# Fitting a minibinder to the β-sheet of a DUF296 protein

The site on this DUF296 domain-containing protein from Fervidicoccus is built largely of β-strands, where hydrophobic side chains lie among histidines and other polar groups. A binder has to cover the oily surface while finding partners for the polar atoms it shields from water. Everything said here about binding, structures and outcomes alike, is computed rather than measured.

Target sequence: MSSATSMKVIKIPEGSIFPHELEKKIIELGLKGGLIVGIGGFESLELGILNPKTREYVVNTYKSTENLNLEGVSIIGNYFLRSDGKVATHIHISIAVDERTVVGGHLIRGKVRPFLELFLIEVGEDVRKAFSHRDVIK

Starting binder sequence: MIEFDNPEIDQLIAQILAAQQEVAALSRDPGGNPERKRAVLRRIDELAQRLLRAGRRELERHEQH

Computed backbone of the complex, before any changes:
């Protein structure tokens, strides 16, 4: 038996704080859990990346210049509605910093420019169960 | 939300979710395996690009109706 796949394309506007604006949209749409797949750009971006030598996560900040925007080559993650009603997101972003260099990491926070185009693909409560370590215990 | 029935998209969703679970497990492993984690992240990126293209085709078909 096949079930219908459900999706929505949303646009996150310039100046928005990501993922905060996405979390608001997920609540507004009444979604339970799914995939985030998208592209877009950033004025600034904070990414967490593991330093393999020290085994510590380091936050790297990337800022655009007047001549070069931070282009999100891929924005990929998942979301789910936690048991306490808040949204959990876990998003990895790859960005082009020049024509030959792509950097990436866990999204901490970003300021959007000129916008993000995101597919939200609703799967359901199985996502919360699959990533229960990010849910509220009890 | 737009509902549709597309086995290619369903397969891509399942593959991406499984890969994301593997990344989560690798991230929690104290022993680490950064080479494997990088490879799985690269595969997720490839699958996501295919999903974006397939999803856009579905949206175009929906708008034509």
């Amino acid at each position: 038996m096949s079930s219908a796949t459900s999706m929505k394309v949303i646009k996150i506007p310039e100046g928005s704080i990501f993922p905060h604006e996405l979390e608001k949209k997920i609540i507004e749409l009444g979604l339970k859990g799914g995939l985030i797949v998208g592209i877009g750009g950033f004025e600034s971006l904070e990414l967490g990346i593991l330093n393999p030598k020290t085994r510590e996560y380091v936050v790297n900040t990337y800022k655009s210049t007047e001549n070069l925007n931070l282009e999100g080559v891929s924005i990929i993650g998942n979301y789910f509605l936690r048991s306490d009603g808040k949204v959990a997101t876990h998003i990895h972003i790859s960005i082009a910093v020049d024509e030959r260099t792509v950097v990436g990491g866990h999204l901490i926070r970003g300021k959007v420019r000129p916008f993000l185009e995101l597919f939200l693909i609703e799967v359901g409560e199985d996502v919360r169960k699959a990533f229960s370590h990010r849910d509220v215990i009890k | 939300m737009i509902e549709f029935d597309n086995p290619e998209i369903d397969q891509l969703i399942a593959q991406i979710l499984a890969a994301q679970q593997e990344v989560a497990a690798l991230s929690r492993d104290p022993g680490g395996n950064p080479e494997r984690k990088r490879a799985v992240l690269r595969r997720i990126d490839e699958l996501a690009q295919r999903l974006l293209r397939a999803g856009r085709r579905e949206l175009e078909r929906h708008e034509q109706h």

The 65-residue binder meets the target with a short N-terminal strand and two helices. Each step makes one binder mutation in the best design so far.

## The first helix

Ser27Glu replaces a serine that only grazes target Tyr57. The mutant comes out ahead in the prediction and is carried forward. Glu27 forms a hydrogen bond to target His90, which suggests that a longer polar side chain reaches a partner too distant for serine.

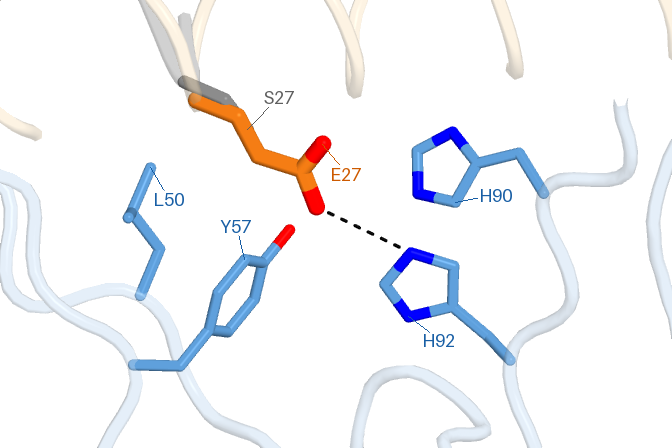
Ser27Glu, with the old side chain in gray, the new one in orange, and target Leu50, Tyr57, His90 and His92 in blue. In every panel, a dashed line is a polar contact in that particular model; some don't hold up in repeat predictions, and the text doesn't count them.

Asp10Leu changes an aspartate that hydrogen-bonds to target Thr5. Predicted binding is much weaker, so Asp10 stays. Leucine rests against the threonine but cannot pair with its hydroxyl, and nonpolar contact is apparently a poor substitute.

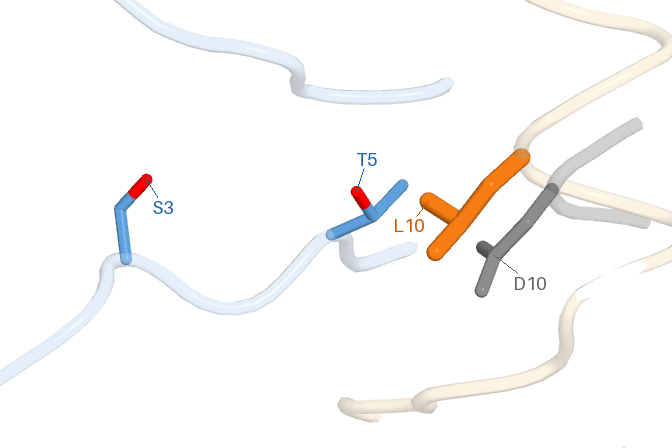
Asp10Leu beside target Ser3 and Thr5.

Gln20Leu removes an amide that hydrogen-bonds to target Asn78 and the backbone of Gly77, on a side chain lying against target Phe131. This design is far inferior by the score and is dropped. It has no reliable modelled placement, so its contacts are unknown, but losing those hydrogen bonds is a plausible cause.

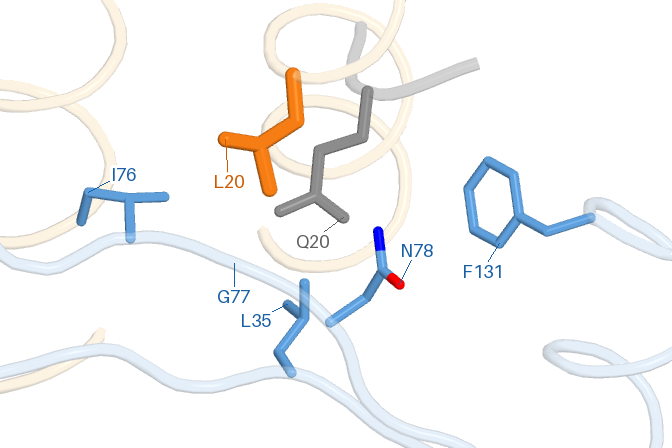
Gln20Leu among target Leu35, Ile76, Gly77, Asn78 and Phe131.

## The N-terminal segment and the flanks of the helices

Asp5Lys reverses the charge of a loop residue that has no lasting contact with the target. The mutation is expected to enhance affinity and joins Ser27Glu in the best design so far. Lys5 lies against target Ala4, and binder Ile2 gains packing with target Met7, while binder Met1, Ala48 and Leu59 lose some contact. A better-seated N-terminal strand may account for the gain.

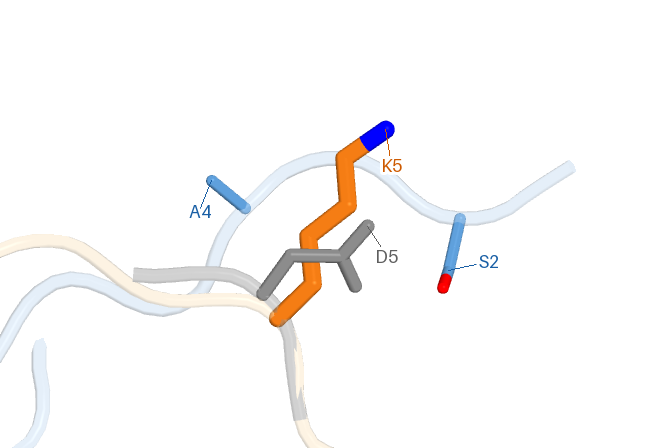
Asp5Lys near target Ser2 and Ala4.

Arg56Thr, in the second helix, replaces an arginine that forms a salt bridge with target Glu117 and leans on Phe119. The mutant is predicted to bind worse, and Arg56 remains. Threonine loses the salt bridge and only brushes Phe119. Added packing by binder Ala48 and Leu59 seems insufficient to repay this.

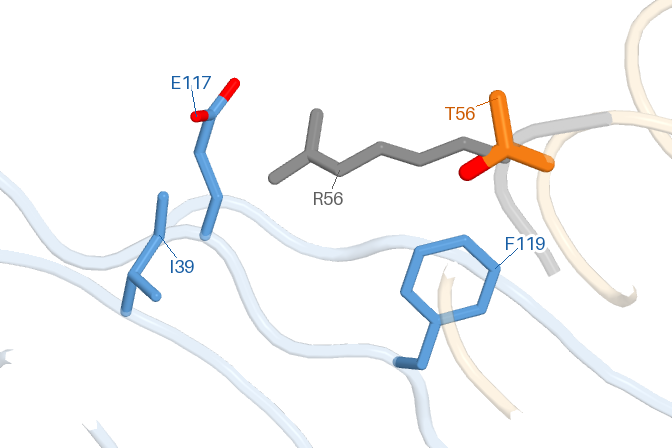
Arg56Thr with target Ile39, Glu117 and Phe119.

Glu3Lys alters a strand residue that rests on target Ser6. It comes out behind in the prediction and is set aside. Lysine hardly meets target Thr5 and Ser6, so a looser fit along the strand may outweigh the contacts gained by the binder's second helix.

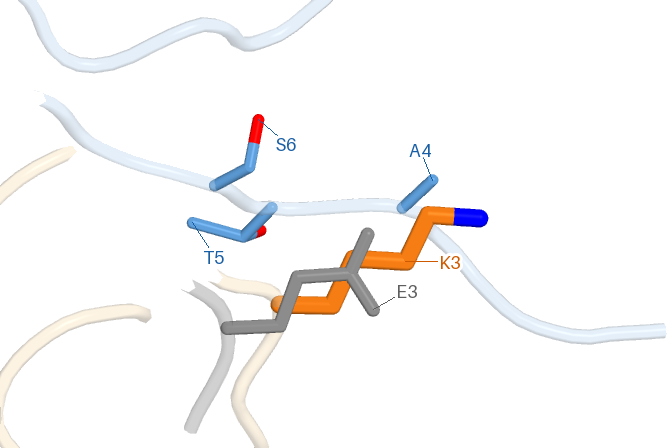
Glu3Lys alongside target Ala4, Thr5 and Ser6.

Gln21Asn shortens a first-helix side chain that lies against target Ala130 and Phe131. The mutation is expected to reduce affinity sharply and is not kept. Asparagine only skims both residues, though this lost packing alone does not explain so large a penalty.

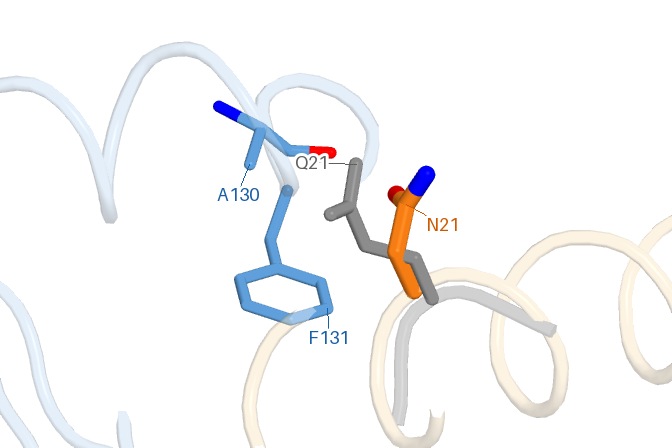
Gln21Asn facing target Ala130 and Phe131.

## The sheet face and its rim

Leu52Phe enlarges a second-helix residue that sits on target Val37 and Phe119. Predicted binding is much stronger, and Phe52 is carried forward with Lys5 and Glu27. The ring keeps both contacts and extends to target Gly38, Ile39 and Glu117. Elsewhere, binder Asp45 gains a hydrogen bond to target Ser94, and binder Leu59 meets target Val9. The broad, flat ring probably covers a stretch of sheet that leucine leaves partly open.

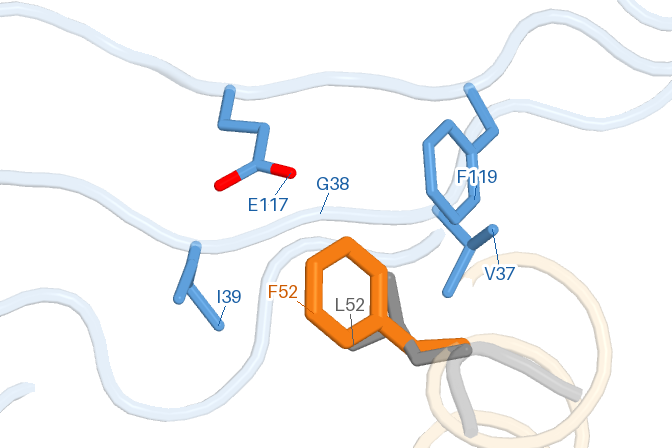
Leu52Phe with target Val37, Gly38, Ile39, Glu117 and Phe119.

Ile2Met changes a strand residue that engages target Met7 through both backbone hydrogen bonding and packing. Predicted binding is about the same, and Ile2 stays. Methionine preserves both interactions, as is reasonable for a pairing that runs through the main chain.

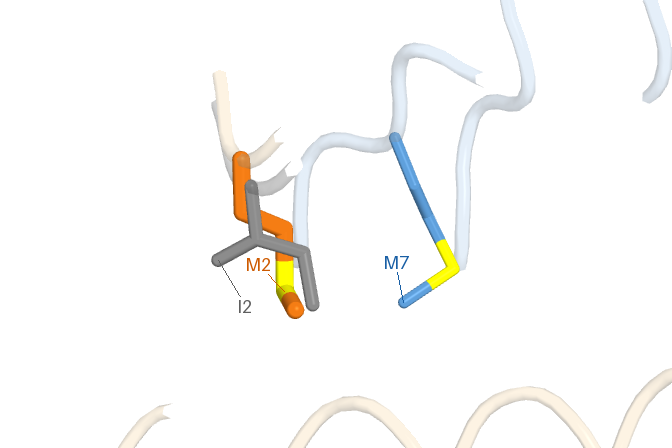
Ile2Met next to target Met7.

Gln21Ser returns to the glutamine that contacts target Ala130 and Phe131. The designs come out level in the prediction, so Gln21 is retained. Serine scarcely reaches either residue, suggesting that this packing is dispensable. The contacts do not explain why asparagine, tried before Phe52 was present, fares so differently.

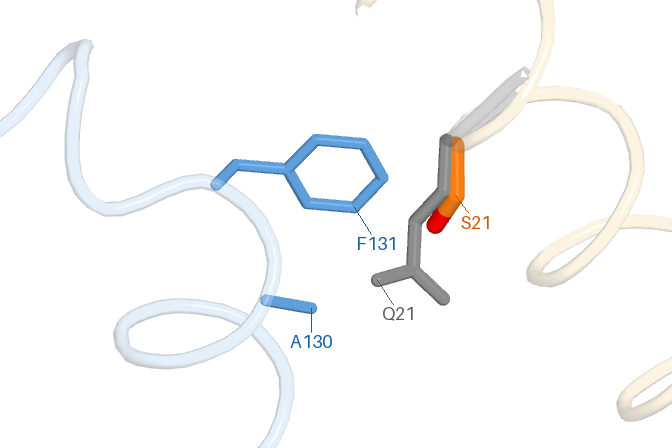
Gln21Ser facing target Ala130 and Phe131.

Gly55Ala adds a methyl group where the second helix passes lightly over target Met7 and Phe119. The score is essentially unchanged, and glycine remains. Alanine packs against both, but binder Ile2 loses its packing with target Met7, as does binder Phe52 with target Glu117. The gains and losses may cancel.

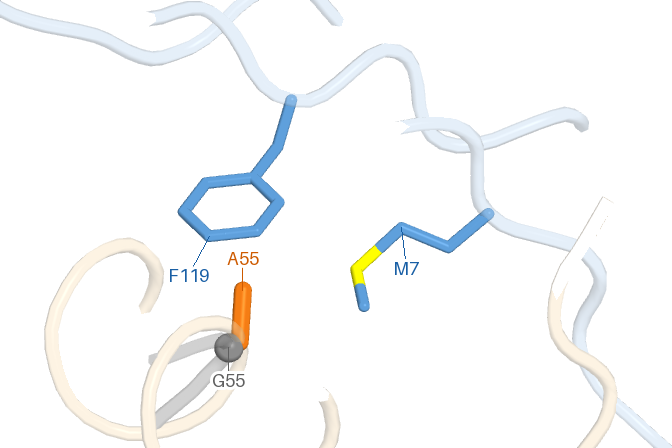
Gly55Ala near target Met7 and Phe119.

Met1Gln replaces the terminal residue, which lies along target Ser6, Met7 and Lys8. Expected affinity hardly moves, and the mutation is left out. Glutamine hydrogen-bonds to Lys8 and still packs there, but gives up the other contacts. Binder Pro34 also meets target Pro52, while binder Asp45 loses its bond to target Ser94, in what looks like an even trade.

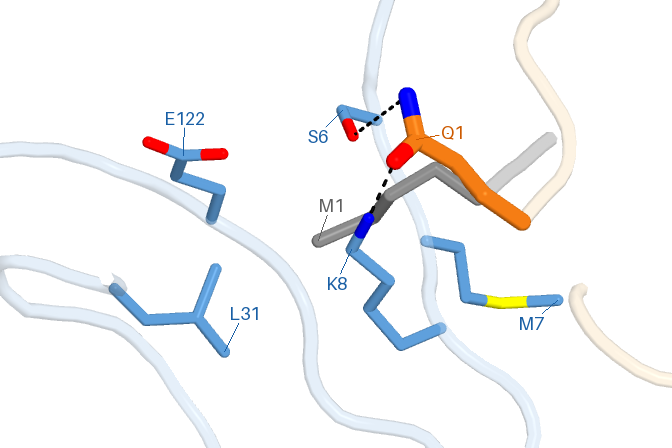
Met1Gln with target Ser6, Met7, Lys8, Leu31 and Glu122.

Glu27Gln neutralizes the glutamate introduced earlier, which by now only grazes target Tyr57 and His90. Neither design is clearly superior by the score, so Glu27 stays. Glutamine makes similarly faint contact with His90, and the negative charge appears unnecessary in this setting.

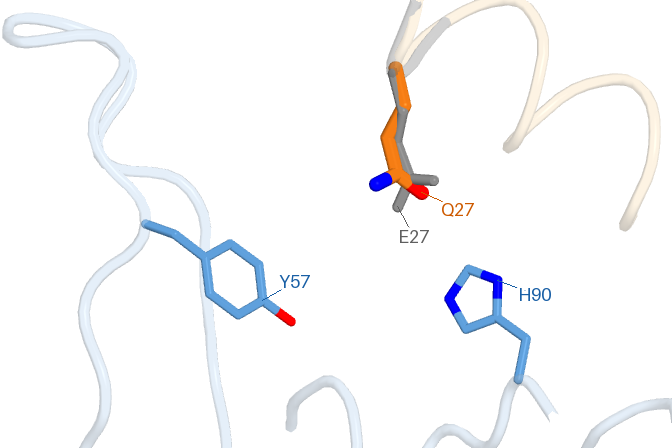
Glu27Gln near target Tyr57 and His90.

## The inner faces of the helices

Ala48Val puts a branched side chain in place of a second-helix alanine that rests on target Ile76. The mutant is predicted to bind far worse and is discarded. No dependable bound arrangement emerges. Valine may crowd a close approach between helix and sheet, and it is also less suited to a helix than alanine.

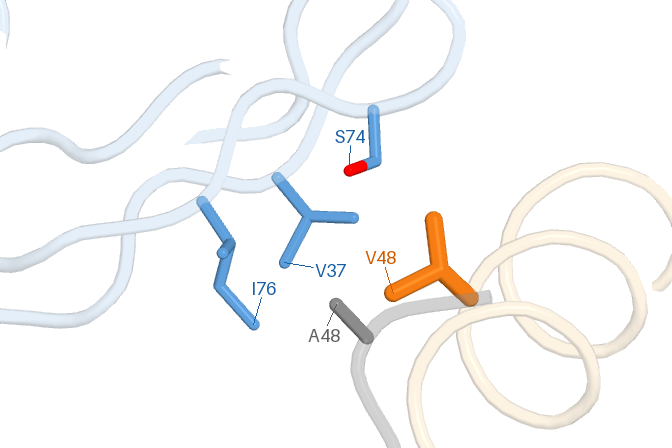
Ala48Val with target Val37, Ser74 and Ile76.

Ile13Met exchanges a first-helix residue nestled against target Leu35 and Ile121. Predicted binding is little changed, and Ile13 is kept. Methionine reaches the same residues, although binder Ile2 loses packing with target Met7. This patch seems to accept either hydrophobic shape.

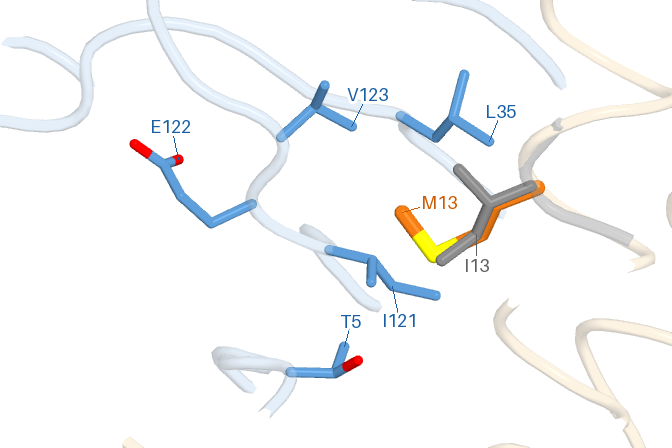
Ile13Met among target Thr5, Leu35, Ile121, Glu122 and Val123.

Ile44Phe introduces a ring at another second-helix position in contact with target Ile76. It comes out far behind in the prediction, leaving Ile44 in place. Phenylalanine still meets Ile76, and the backbone of binder Glu27 gains a hydrogen bond to target Arg55. These contacts do not account for the loss, though the ring's bulk could disturb how the helices sit.

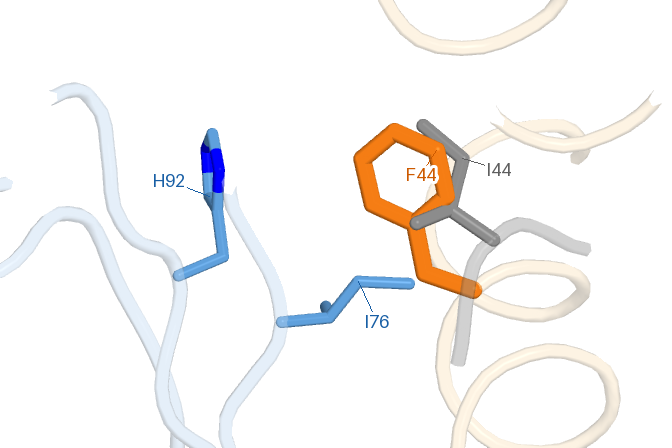
Ile44Phe beside target Ile76 and His92.

Gly55Arg places a long, charged side chain at the glycine that skims target Met7 and Phe119. Predicted binding is far weaker, and the mutation is rejected. The binder cannot be placed with confidence. Since alanine is tolerated, the likely difficulty is fitting arginine's size and charge into a tight, nonpolar space.

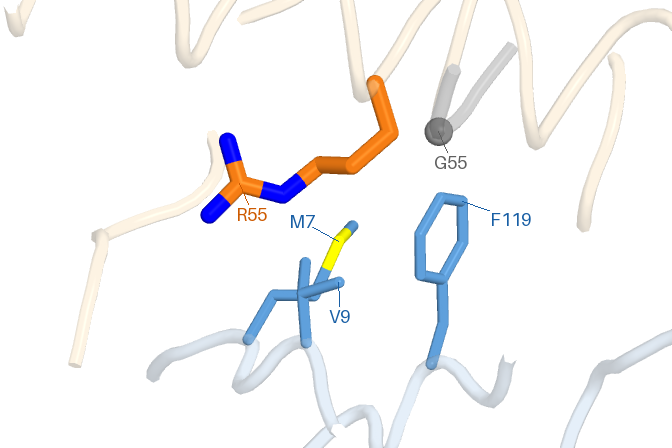
Gly55Arg with target Met7, Val9 and Phe119.

## The whole interface

The best design overall is Asp5Lys/Ser27Glu/Leu52Phe. It is far superior to the start by the score, and its interface is predicted with confidence.

Final binder sequence: MIEFKNPEIDQLIAQILAAQQEVAALERDPGGNPERKRAVLRRIDELAQRLFRAGRRELERHEQH

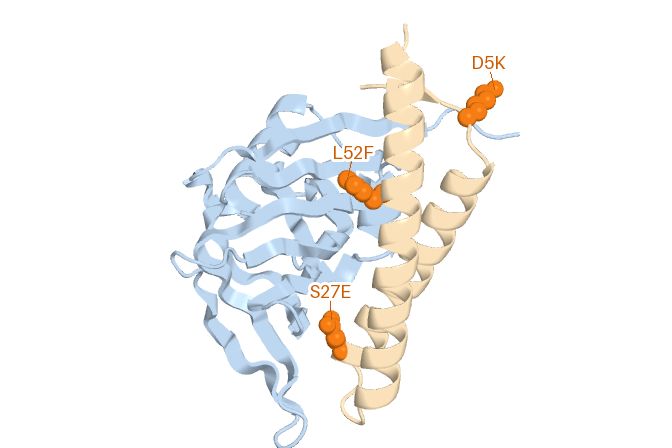
The final complex, with the target in pale blue, the binder in pale orange, and the side chains that differ from the start as orange spheres.

The predictions favor a hydrophobic face closely matched to the sheet. At binder position 52 they prefer phenylalanine to leucine over target Val37, Ile39 and Phe119, whereas over target Ile76 they prefer binder Ile44 and Ala48 to the larger residues tried. Position 55 suits glycine or alanine, and positions 2 and 13 accept isoleucine or methionine.

Around this face, they favor specific polar partners: binder Asp10 for target Thr5, binder Gln20 for target Gly77 and Asn78, and binder Arg56 for target Glu117. Binder position 27 suits a long polar side chain, charged or neutral. The binder's strand pairs with the backbone of target Thr5 and Met7, and does best with Glu3 within it and Lys5 just beyond. The changes to avoid, by these predictions, are leucine in place of the hydrogen-bonding residues at 10 and 20, lysine at 3, asparagine at 21, loss of the salt bridge at 56, added bulk at 44 or 48, and a large charged residue at 55.